A tyrosine on one of the target's helices, ringed by antibody loops, is the landmark of the site we are looking at. The target is DsrC, a sulfur relay protein from sulfur-oxidizing symbionts, and our binder is an antibody Fv. Every structure and every effect on binding that I describe comes from prediction, with no laboratory measurement behind it.

Here is the target: MGITQLKQATAFIAVEVDEEGFLEDFNNWSESFADAIALDHGLTLDYEKLQLVGRMREAYVRNGSIISLRKMCRENEIDKKRIQHLFGSCLLLWRLSGLPYPGEEARSYLS

And here is the starting antibody: VH: EVQLVESGGGLVQPGGSLRLSCAASGFTFSNYYMHWVRQAPGKGLEWVARIVVSDGYTRYADSVKGRFTISADTSKNTAYLQMNSLRAEDTAVYYCSRTDREFPGADEVWGQGTLVTVSS VL: DIQMTQSPSSLSASVGDRVTITCRASQDIWYFLAWYQQKPGKAPKLLIYSASTLQSGVPSRFSGSRSGTDFTLTISSLQPEDFATYYCQQNDIIHSTFGQGTKVEIK

Computed backbone of the complex, before any changes:
């Protein structure tokens, strides 16, 4: 368990992440966290991207657990190609959403 | 000066088609989301369709999916709504609007609306 | 599928009254909610976006608030020009839903 500082334009954000950079506590998520992760990946969070992050987080809360990408896409009328276009990978959407480490098999599938 | 001007409304019989235009001026069209919203006489507002102008990605309300197509032509700064297989319940004033990709609402603009009447 | 339940459907009020209109979302939509005013024969006018941010040029008597999935538009002291129909909108670029509307009439 470690604390990682994420750079923003004018300040660092101290957040607790695991060895792979996934957020340790789901409730410590913030838009600043998501922006910092996006910036580190050369991505700007526009309104559509931020709404997808929000929908992912809401789905996690509603189900009380991680849901499959297929179910998330079905519930939000999104296809995987759109996610890949916007984020480059489904895994980045997962990281931006502050979801916990998905496990090695799921991580490979999300990549 | 930022403006949106809708045109193309009119009277059409059920089963017919119309193409609405939303001519944009005073801004860089590709930096925005464009929407169509309609309002049937005496009724509330209903979102119809949206396009991400920069990459052409579209979304539709269930009530029009498969019958209406939103599109954009950046060379003409114009969004379109192609309406096919029109029904009486499609009778409404149709508005176009834009929203900013990063700060939706802060820079929102609406047109004046164009009336579509679907009647025999 | 996100539903927006707006209440009341209509209300009568006098100039100077405090008016409160409520929208409830069927699931968490964060702050992605807008409030609109519409007068007969006119396009909707944006009042509030992001749940509580006042649009430029809108009088400060208008305010918006959020508590979980409950959203409130408040007019602190109703003016003659405020008699209109008001709509909330789940302002979602992926899919959008308007509330049914609230007509504010002169008492």
């Amino acid at each position: 368990m470690g604390i990682t500082q994420l750079k923003q334009a004018t300040a660092f954000i101290a957040v607790e992440v695991d060895e792979e950079g996934f957020l340790e506590d789901f409730n410590n998520w913030s838009e600043s966290f998501a922006d910092a992760i996006a910036l580190d990946h050369g991505l700007t969070l526009d309104y559509e991207k931020l709404q997808l992050v929000g929908r992912m987080r809401e789905a996690y809360v509603r189900n009380g657990s991680i849901i499959s990408l297929r179910k998330m896409c079905r519930e939000n009328e999104i296809d995987k190609k759109r996610i890949q276009h916007l984020f480059g990978s489904c895994l980045l959407l997962w990281r931006l959403s502050g979801l916990p480490y998905p496990g090695e098999e799921a991580r490979s599938y999300l990549s | 000066e930022v403006q949106l001007v809708e045109s193309g409304g009119g009277l059409v019989q059920p089963g017919g088609s119309l193409r609405l235009s939303c001519a944009a001026s005073g801004f860089t069209f590709s930096n925005y989301y464009m929407h169509w919203v309609r309002q049937a006489p005496g009724k509330g507002l209903e979102w119809v369709a949206r396009i991400v102008v920069s990459d052409g990605y579209t979304r539709y309300a269930d009530s029009v999916k498969g019958r209406f197509t939103i599109s954009a032509d950046t060379s003409k700064n114009t969004a379109y709504l192609q309406m096919n297989s029109l029904r009486a319940e499609d009778t409404a004033v149709y508005y176009c609007s834009r929203t900013d990709r990063e700060f939706p609402g802060a820079d929102e603009v609406w047109g004046q609306g164009t009336l579509v009447t679907v009647s025999s | 599928d996100i539903q927006m339940t707006q209440s009341p459907s209509s209300l009568s009020a006098s100039v100077g009254d405090r008016v409160t209109i409520t929208c409830r979302a069927s699931q968490d939509i964060w702050y992605f909610l807008a409030w609109y005013q519409q007068k007969p024969g006119k396009a909707p006018k944006l009042l509030i976006y992001s749940a509580s941010t006042l649009q430029s040029g809108v009088p400060s008597r208008f305010s918006g608030s959020r508590s979980g999935t409950d959203f409130t538009l408040t007019i602190s002291s109703l003016q003659p020009e405020d008699f209109a129909t008001y709509y909330c909108q789940q302002n979602d670029i992926i899919h959008s839903t308007f509330g049914q509307g609230t007509k504010v009439e002169i008492k």

Numbering runs sequentially along each chain. Antibody residues are labelled VH or VL, and the others belong to the target.

Our tyrosine is Tyr47, and VH Tyr33, VH Pro104 and VL Phe32 all rest against it. VL Trp30 lies across Trp29 and the helical stretch from Leu50 to Arg57. Around them are charged partners: Glu31 and Arg55 face VL, while Asp46, Glu77 and Arg82 face VH. Each design is compared with the best so far, which I call the template.

We begin with VH Phe103 to Lys and VH Gly105 to Ser, and the modelled interaction gets stronger. Neither old residue has a steady target contact, and the new ones only graze Tyr47. Polar side chains may suit this acidic neighborhood, but the contacts explain little. This becomes the template.

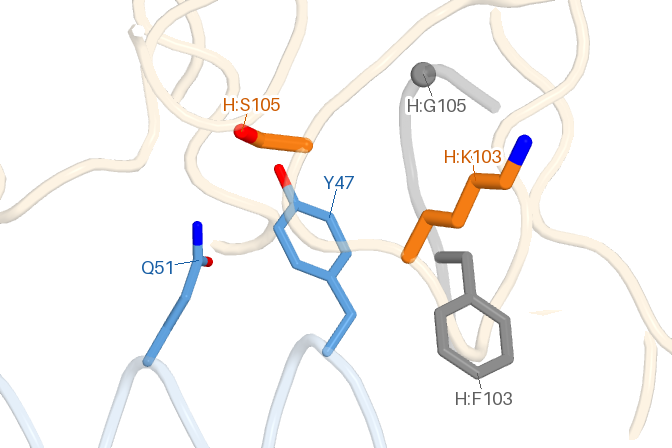
VH Phe103 to Lys and Gly105 to Ser near Tyr47 and Gln51, with old side chains gray, new ones orange and target residues blue. Here and below, any dashes link polar atoms that lie close in one sampled model; the text goes by what most predictions agree on, which may be fewer bonds.

Next come VH Arg59 to Ile and VL Tyr31 to Phe, a pair predicted to be strongly deleterious. No reliable pose emerges. In the template, VH Arg59 forms a salt bridge and a backbone hydrogen bond with Glu77, and VL Tyr31 hydrogen-bonds to Glu31. Neither replacement has the polar group to do that, so either could be responsible.

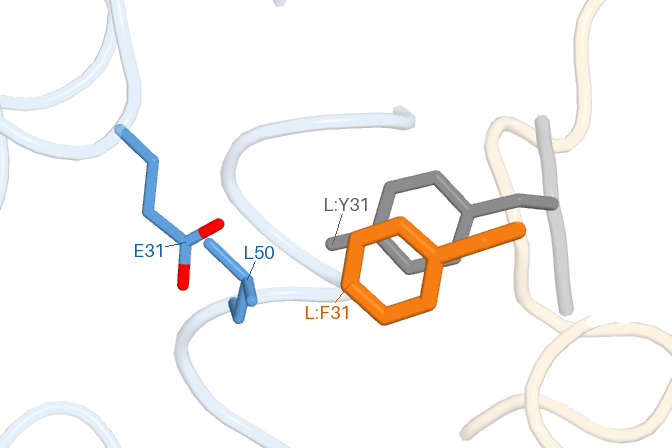
VL Tyr31 to Phe, with Glu31 and Leu50.

VH Arg101 to His with VL Asn91 to Asp is computed to be favorable. The histidine gives up a salt bridge to Asp46 but keeps the backbone bond to Tyr47. The aspartate retains its backbone bonds to Tyr47 and Gln51, and adds packing and another hydrogen bond with Tyr47. That closer hold plausibly outweighs the lost charge pair, and we carry both mutations forward.

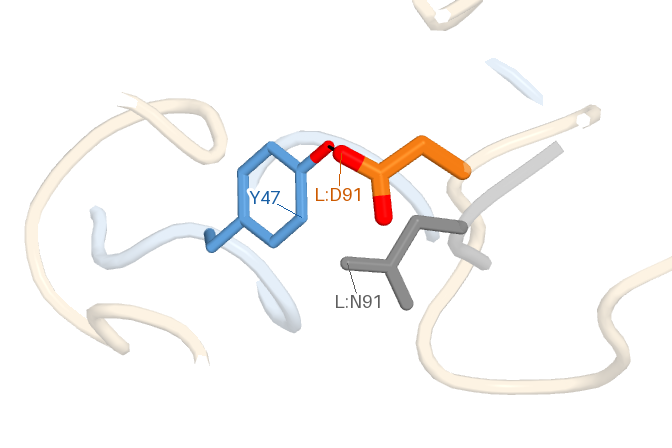
VL Asn91 to Asp beside Tyr47.

With VH Tyr33 to Trp and VH Arg59 to Glu, we have a design expected to be a much weaker binder. The tyrosine's packing on Tyr47 and its bond to the Glu48 backbone give way to tryptophan simply leaning on Glu48. The glutamate hardly reaches Glu77, and probably repels the residue that arginine attracts.

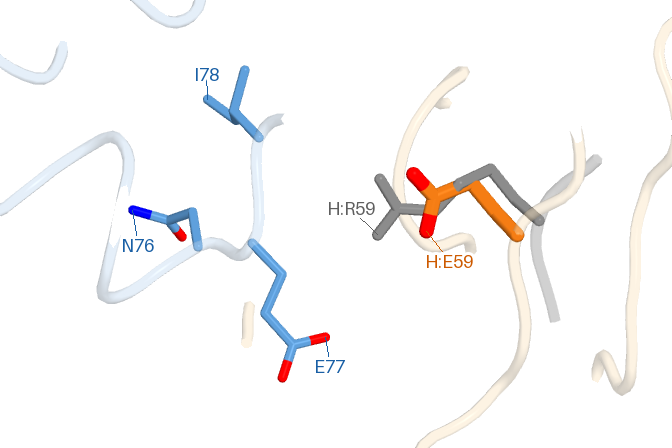
VH Arg59 to Glu, with Asn76, Glu77 and Ile78.

Now take VH Tyr57 to Asn and VL Phe32 to Ser. The modelled interaction gets far weaker, and the antibody cannot be placed with confidence. In the template, one ring covers Arg82 and the other sits against Tyr47, Leu50 and Gln51. Small polar side chains presumably cannot replace those surfaces.

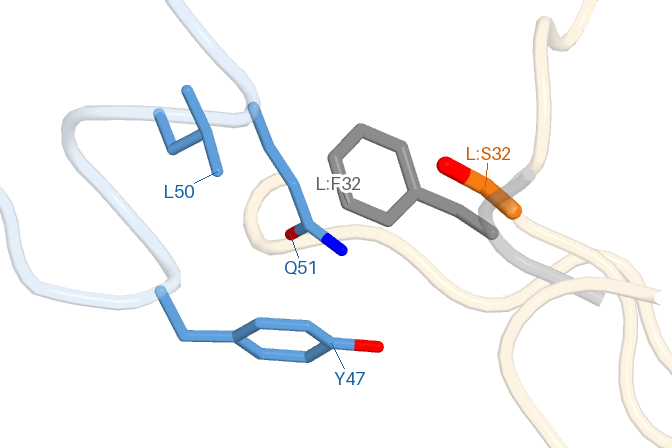
VL Phe32 to Ser, overlaid on the earlier pose, with Tyr47, Leu50 and Gln51.

VH Ser105 to Arg plus VL Tyr31 to Met is expected to reduce affinity. The arginine gains packing and a hydrogen bond at Tyr47, but VL Asp91 loses its bonds to that residue, and VH Tyr33 its bond to Glu48. Methionine, meanwhile, only brushes Glu31 and cannot supply the tyrosine's hydrogen bond. A new contact may come at its neighbors' expense.

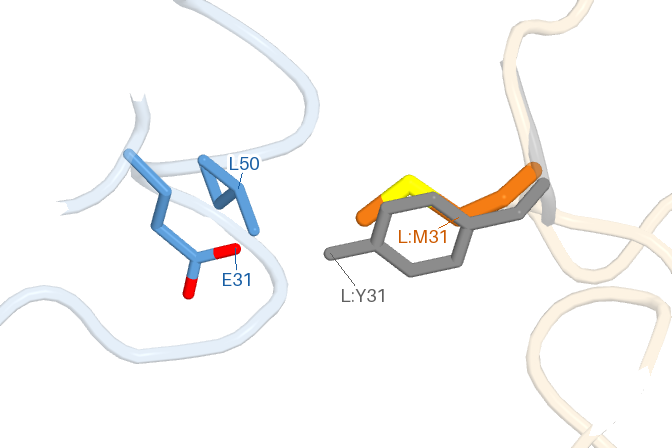
VL Tyr31 to Met, with Glu31 and Leu50.

The next design combines VH Val52 to Thr, VH Glu102 to Arg, VL Asp92 to Phe and VL Ile93 to Ser, and it is expected to enhance affinity. Both VH positions stay at the fringe. In VL, the aspartate's salt bridge to Arg55 is replaced by a ring lying over Gly54, Arg55 and Glu58, with a backbone bond to Arg55. Glycine has no side chain, so it likely leaves room for a flat ring against the helix. The serine gives up the isoleucine's contacts with Tyr47, Glu48 and Gln51. All four mutations enter the template, with the credit undivided.

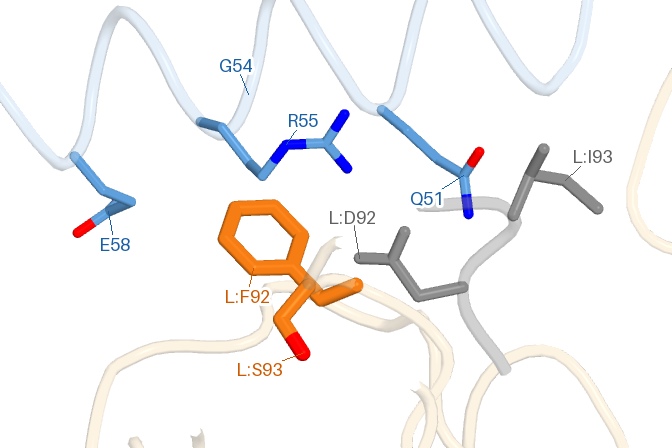
VL Asp92 to Phe and Ile93 to Ser, with the old binder overlaid on the new pose, near Gln51, Gly54, Arg55 and Glu58.

VL Tyr31 to Trp, on its own, is predicted to be neutral. Tryptophan keeps the packing and hydrogen bond with Glu31 and also reaches Leu50, while some packing on Tyr47 and Glu58 is lost elsewhere. Either ring with a hydrogen-bond donor seems to serve, and the template keeps tyrosine.

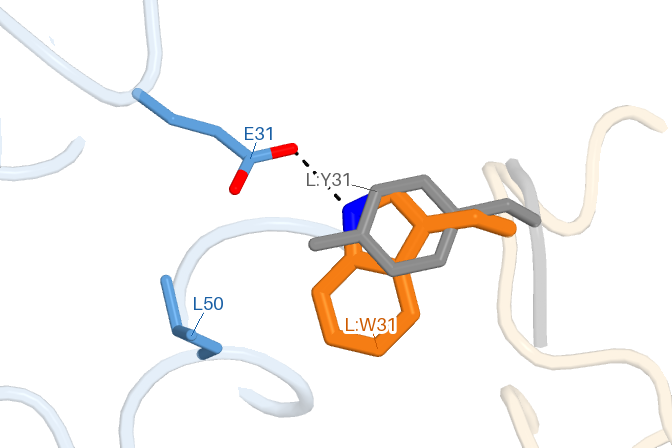
VL Tyr31 to Trp, with Glu31 and Leu50.

For VH Asp55 to Ser, the computed effect is highly unfavorable, with no dependable pose. The aspartate forms a salt bridge with Arg82, which a short, uncharged serine cannot do. Since nothing else is mutated, this is good reason to think the charge pair anchors VH.

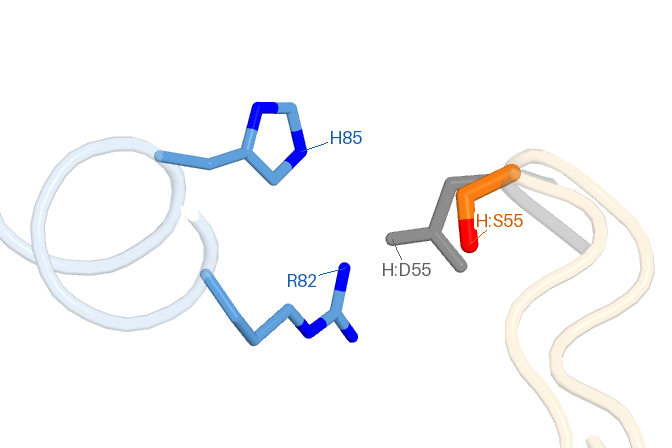
VH Asp55 to Ser, overlaid on the earlier pose, with Arg82 and His85.

Then we have VH Arg59 to Lys, VH Lys103 to Tyr, VL Asp28 to Thr and VL Phe92 to Tyr. Together they are predicted to be severely deleterious. VL Tyr92 adds hydrogen bonds along the helix, including one to Glu58, but VL Trp30 loses its hold on Glu58. VH Lys59 drops the bond that arginine now makes to the Asn76 backbone. The threonine still touches Glu58, and VH Tyr103 still only grazes Tyr47. These contacts hardly account for so large a drop.

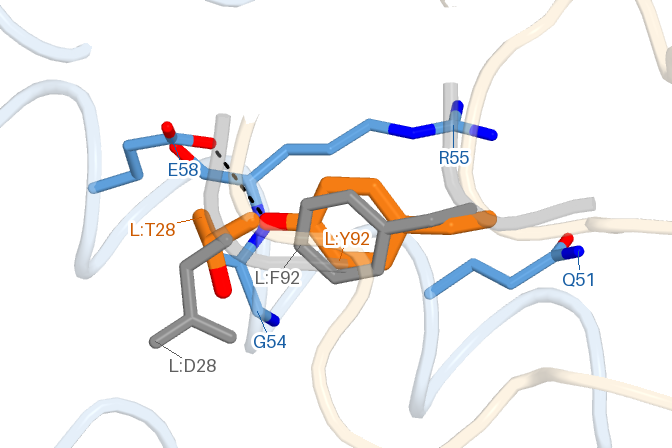
VL Phe92 to Tyr and Asp28 to Thr, with Gln51, Gly54, Arg55 and Glu58.

With VH Thr52 to Ile, VH Asp55 to Glu, VH Tyr57 to Phe and VL Ile94 to Gly, the modelled interaction gets weaker. The glutamate preserves the Arg82 salt bridge, and the new isoleucine packs there too. But phenylalanine shifts from Arg82 to Asp79, without the tyrosine's bond to the Glu77 backbone, and glycine gives up the packing on Arg55, Asn76 and Glu77. Those losses probably dominate.

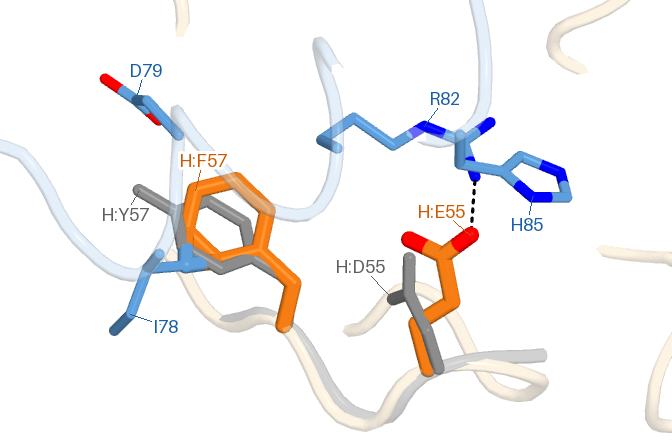
VH Tyr57 to Phe and Asp55 to Glu, with the old binder overlaid on the new pose, near Ile78, Asp79, Arg82 and His85.

VH Asp100 to Thr, VL Tyr31 to Phe, VL Phe92 to Pro and VL Ser93 to Asp give a design expected to bind far more weakly. Its placement is uncertain. VH Asp100 and VL Ser93 have little or no target contact to lose. The likelier culprits are the missing hydroxyl for Glu31 and the proline, which removes the aromatic ring and constrains the loop backbone.

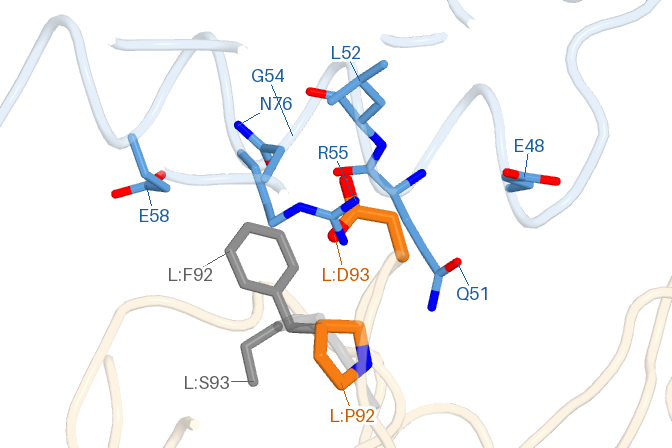
VL Phe92 to Pro and Ser93 to Asp, overlaid on the earlier pose, along the stretch from Glu48 to Glu58 and near Asn76.

What about VL Phe92 to Asp alone? This reversion is computed to be very unfavorable. The salt bridge to Arg55 returns, but the packing across Gly54, Arg55 and Glu58 goes, as does the bond from VL Trp30 to Glu58. In this template, covering the helix appears to be worth more than pairing with its exposed charge.

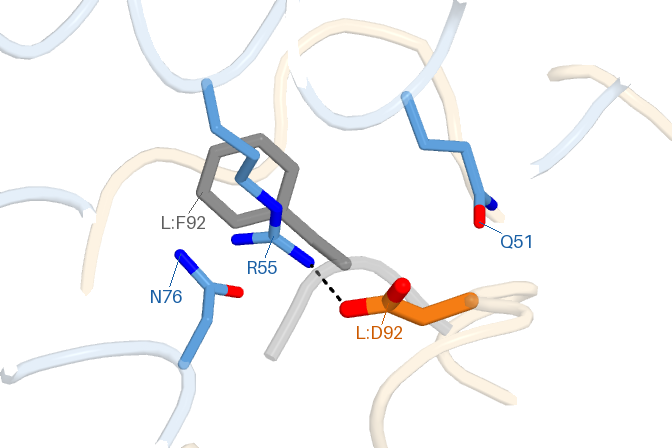
VL Phe92 to Asp, with the old binder overlaid on the new pose, near Gln51, Arg55 and Asn76.

VH Tyr57 to Val is expected to lower affinity. Tyrosine both covers Arg82 and bonds to the Glu77 backbone, whereas valine just skims Asp79. It seems too short for the first job and has no hydroxyl for the second.

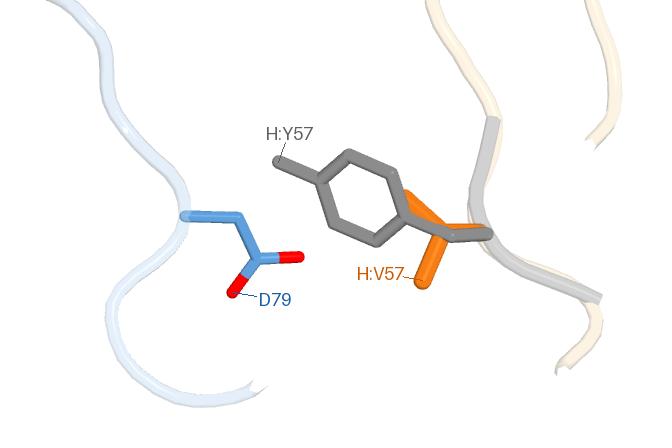
VH Tyr57 to Val, with the old binder overlaid on the new pose, near Asp79.

Consider VH Arg50 to Leu, VH Asp55 to Glu, VH Lys103 to Glu and VL Phe32 to Tyr, a set predicted to be deleterious. VH positions 50 and 103 lose their faint target contacts, and this time VH Glu55 rests on His85 without bridging to Arg82. VL Tyr32 gains bonds to the backbone of Tyr47 and Gln51 but leaves Leu50, and VL Tyr31 loses its bond to Glu31. The blame cannot be pinned on one mutation.

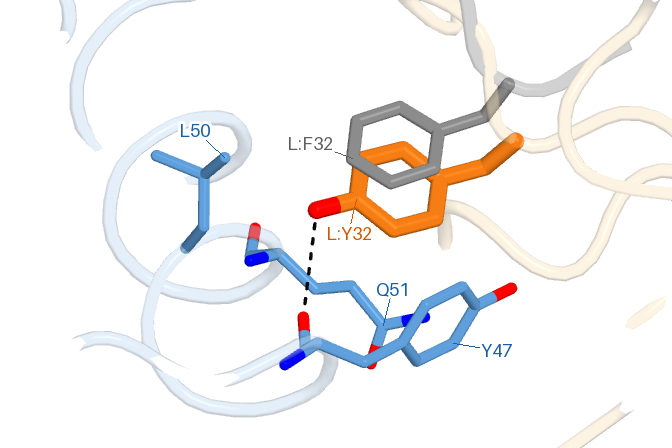
VL Phe32 to Tyr, with Tyr47, Leu50 and Gln51.

With VH Ala106 to Ser, the modelled interaction gets stronger. Neither residue makes steady contact with the target, so the effect is presumably indirect, perhaps through the shape of the loop. VH Arg50 now hydrogen-bonds to Gln51, VH Asp55 bonds to His85, and VH Lys103 reaches Glu31, although VH Pro104 leaves Tyr47. The serine joins the template.

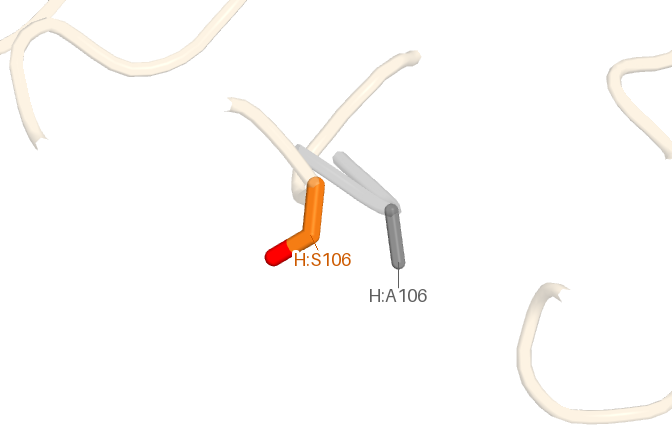
VH Ala106 to Ser, with no target residue near enough to draw.

VL Ile94 to Lys is expected to make a weaker binder. Lysine gains a salt bridge to Glu77 but abandons the isoleucine's packing on Arg55 and Asn76, and VH Tyr57 loses its bond to the Glu77 backbone. A branched hydrophobic side chain apparently fits here better than a long, charged one.

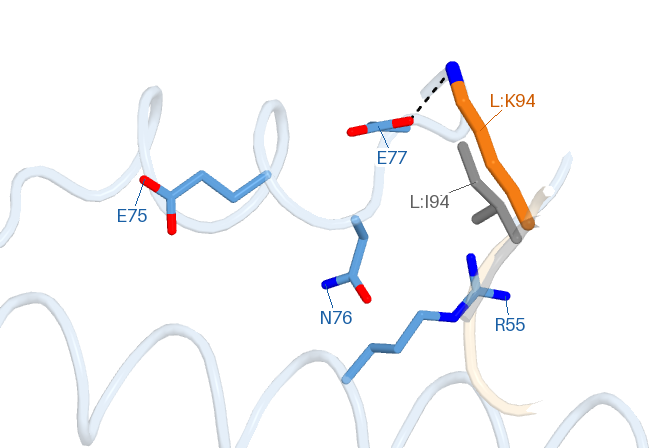
VL Ile94 to Lys, with Arg55, Glu75, Asn76 and Glu77.

VH Thr52 to Val with VH Tyr57 to Phe is expected to reduce affinity sharply. Position 52 remains peripheral, and phenylalanine still covers Arg82, but the bond to the Glu77 backbone is gone. Farther off, VH Arg50 lets go of Gln51, and VH Lys103 of Glu31 and Asp35. The missing tyrosine hydroxyl is a reasonable suspect, though it is not tested alone.

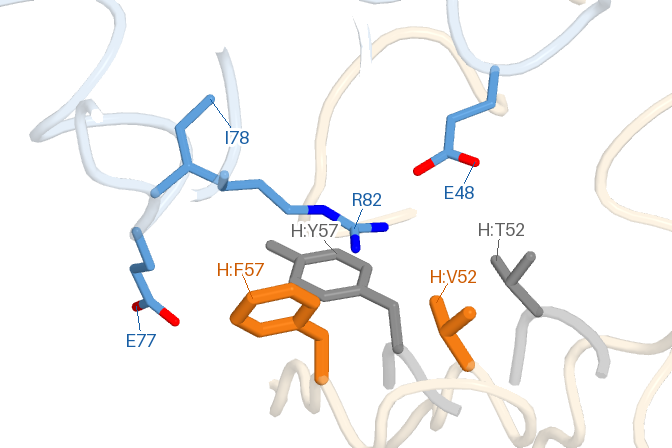
VH Tyr57 to Phe and Thr52 to Val, with Glu48, Glu77, Ile78 and Arg82.

The best design overall is therefore the template that gains VH Ser106. It also carries VH Thr52, His101, Arg102, Lys103 and Ser105, and VL Asp91, Phe92 and Ser93. Its modelled interface is confident, and it is predicted to be a far stronger binder than the starting antibody.

Here is its sequence: VH: EVQLVESGGGLVQPGGSLRLSCAASGFTFSNYYMHWVRQAPGKGLEWVARITVSDGYTRYADSVKGRFTISADTSKNTAYLQMNSLRAEDTAVYYCSRTDHRKPSSDEVWGQGTLVTVSS VL: DIQMTQSPSSLSASVGDRVTITCRASQDIWYFLAWYQQKPGKAPKLLIYSASTLQSGVPSRFSGSRSGTDFTLTISSLQPEDFATYYCQQDFSIHSTFGQGTKVEIK

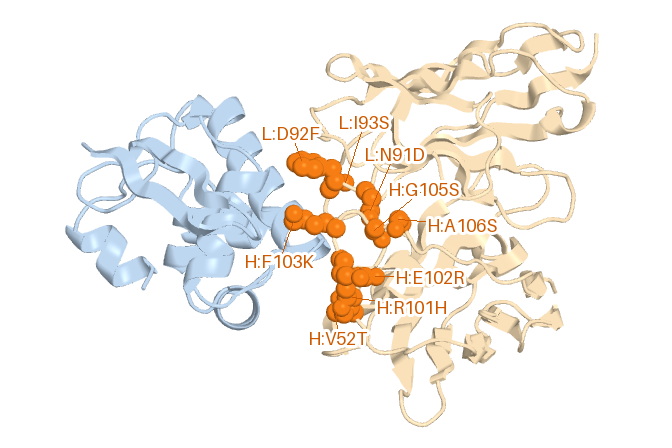
The whole final complex, with the target pale blue, the binder pale orange and side chains that differ from the start as orange spheres.

So what does this target want? The predictions favor aromatic cover on its central helix: VH Tyr33 and VL Phe32 around Tyr47, with VL Asp91 hydrogen-bonding to it, and VL Trp30 and Phe92 over Gly54 and its neighbors. Branched, hydrophobic VL Ile94 extends that cover toward Asn76.

At the edges, they favor well-placed polar groups. Arg82 is best met by an aspartate at VH 55 and a tyrosine at VH 57, whose hydroxyl can reach the Glu77 backbone. Glu31 suits an aromatic hydrogen-bond donor at VL 31, and shares VH Lys103 with Asp35. Arginine is the safest choice at VH 59, although its replacements appear only alongside other mutations. Just off the interface, serine is preferred to alanine at VH 106.

The predictions argue against shrinking the interface aromatics, removing their hydrogen-bond donors, or neutralizing VH Asp55. And at VL 92 and 94, they advise against trading good packing for an extra salt bridge.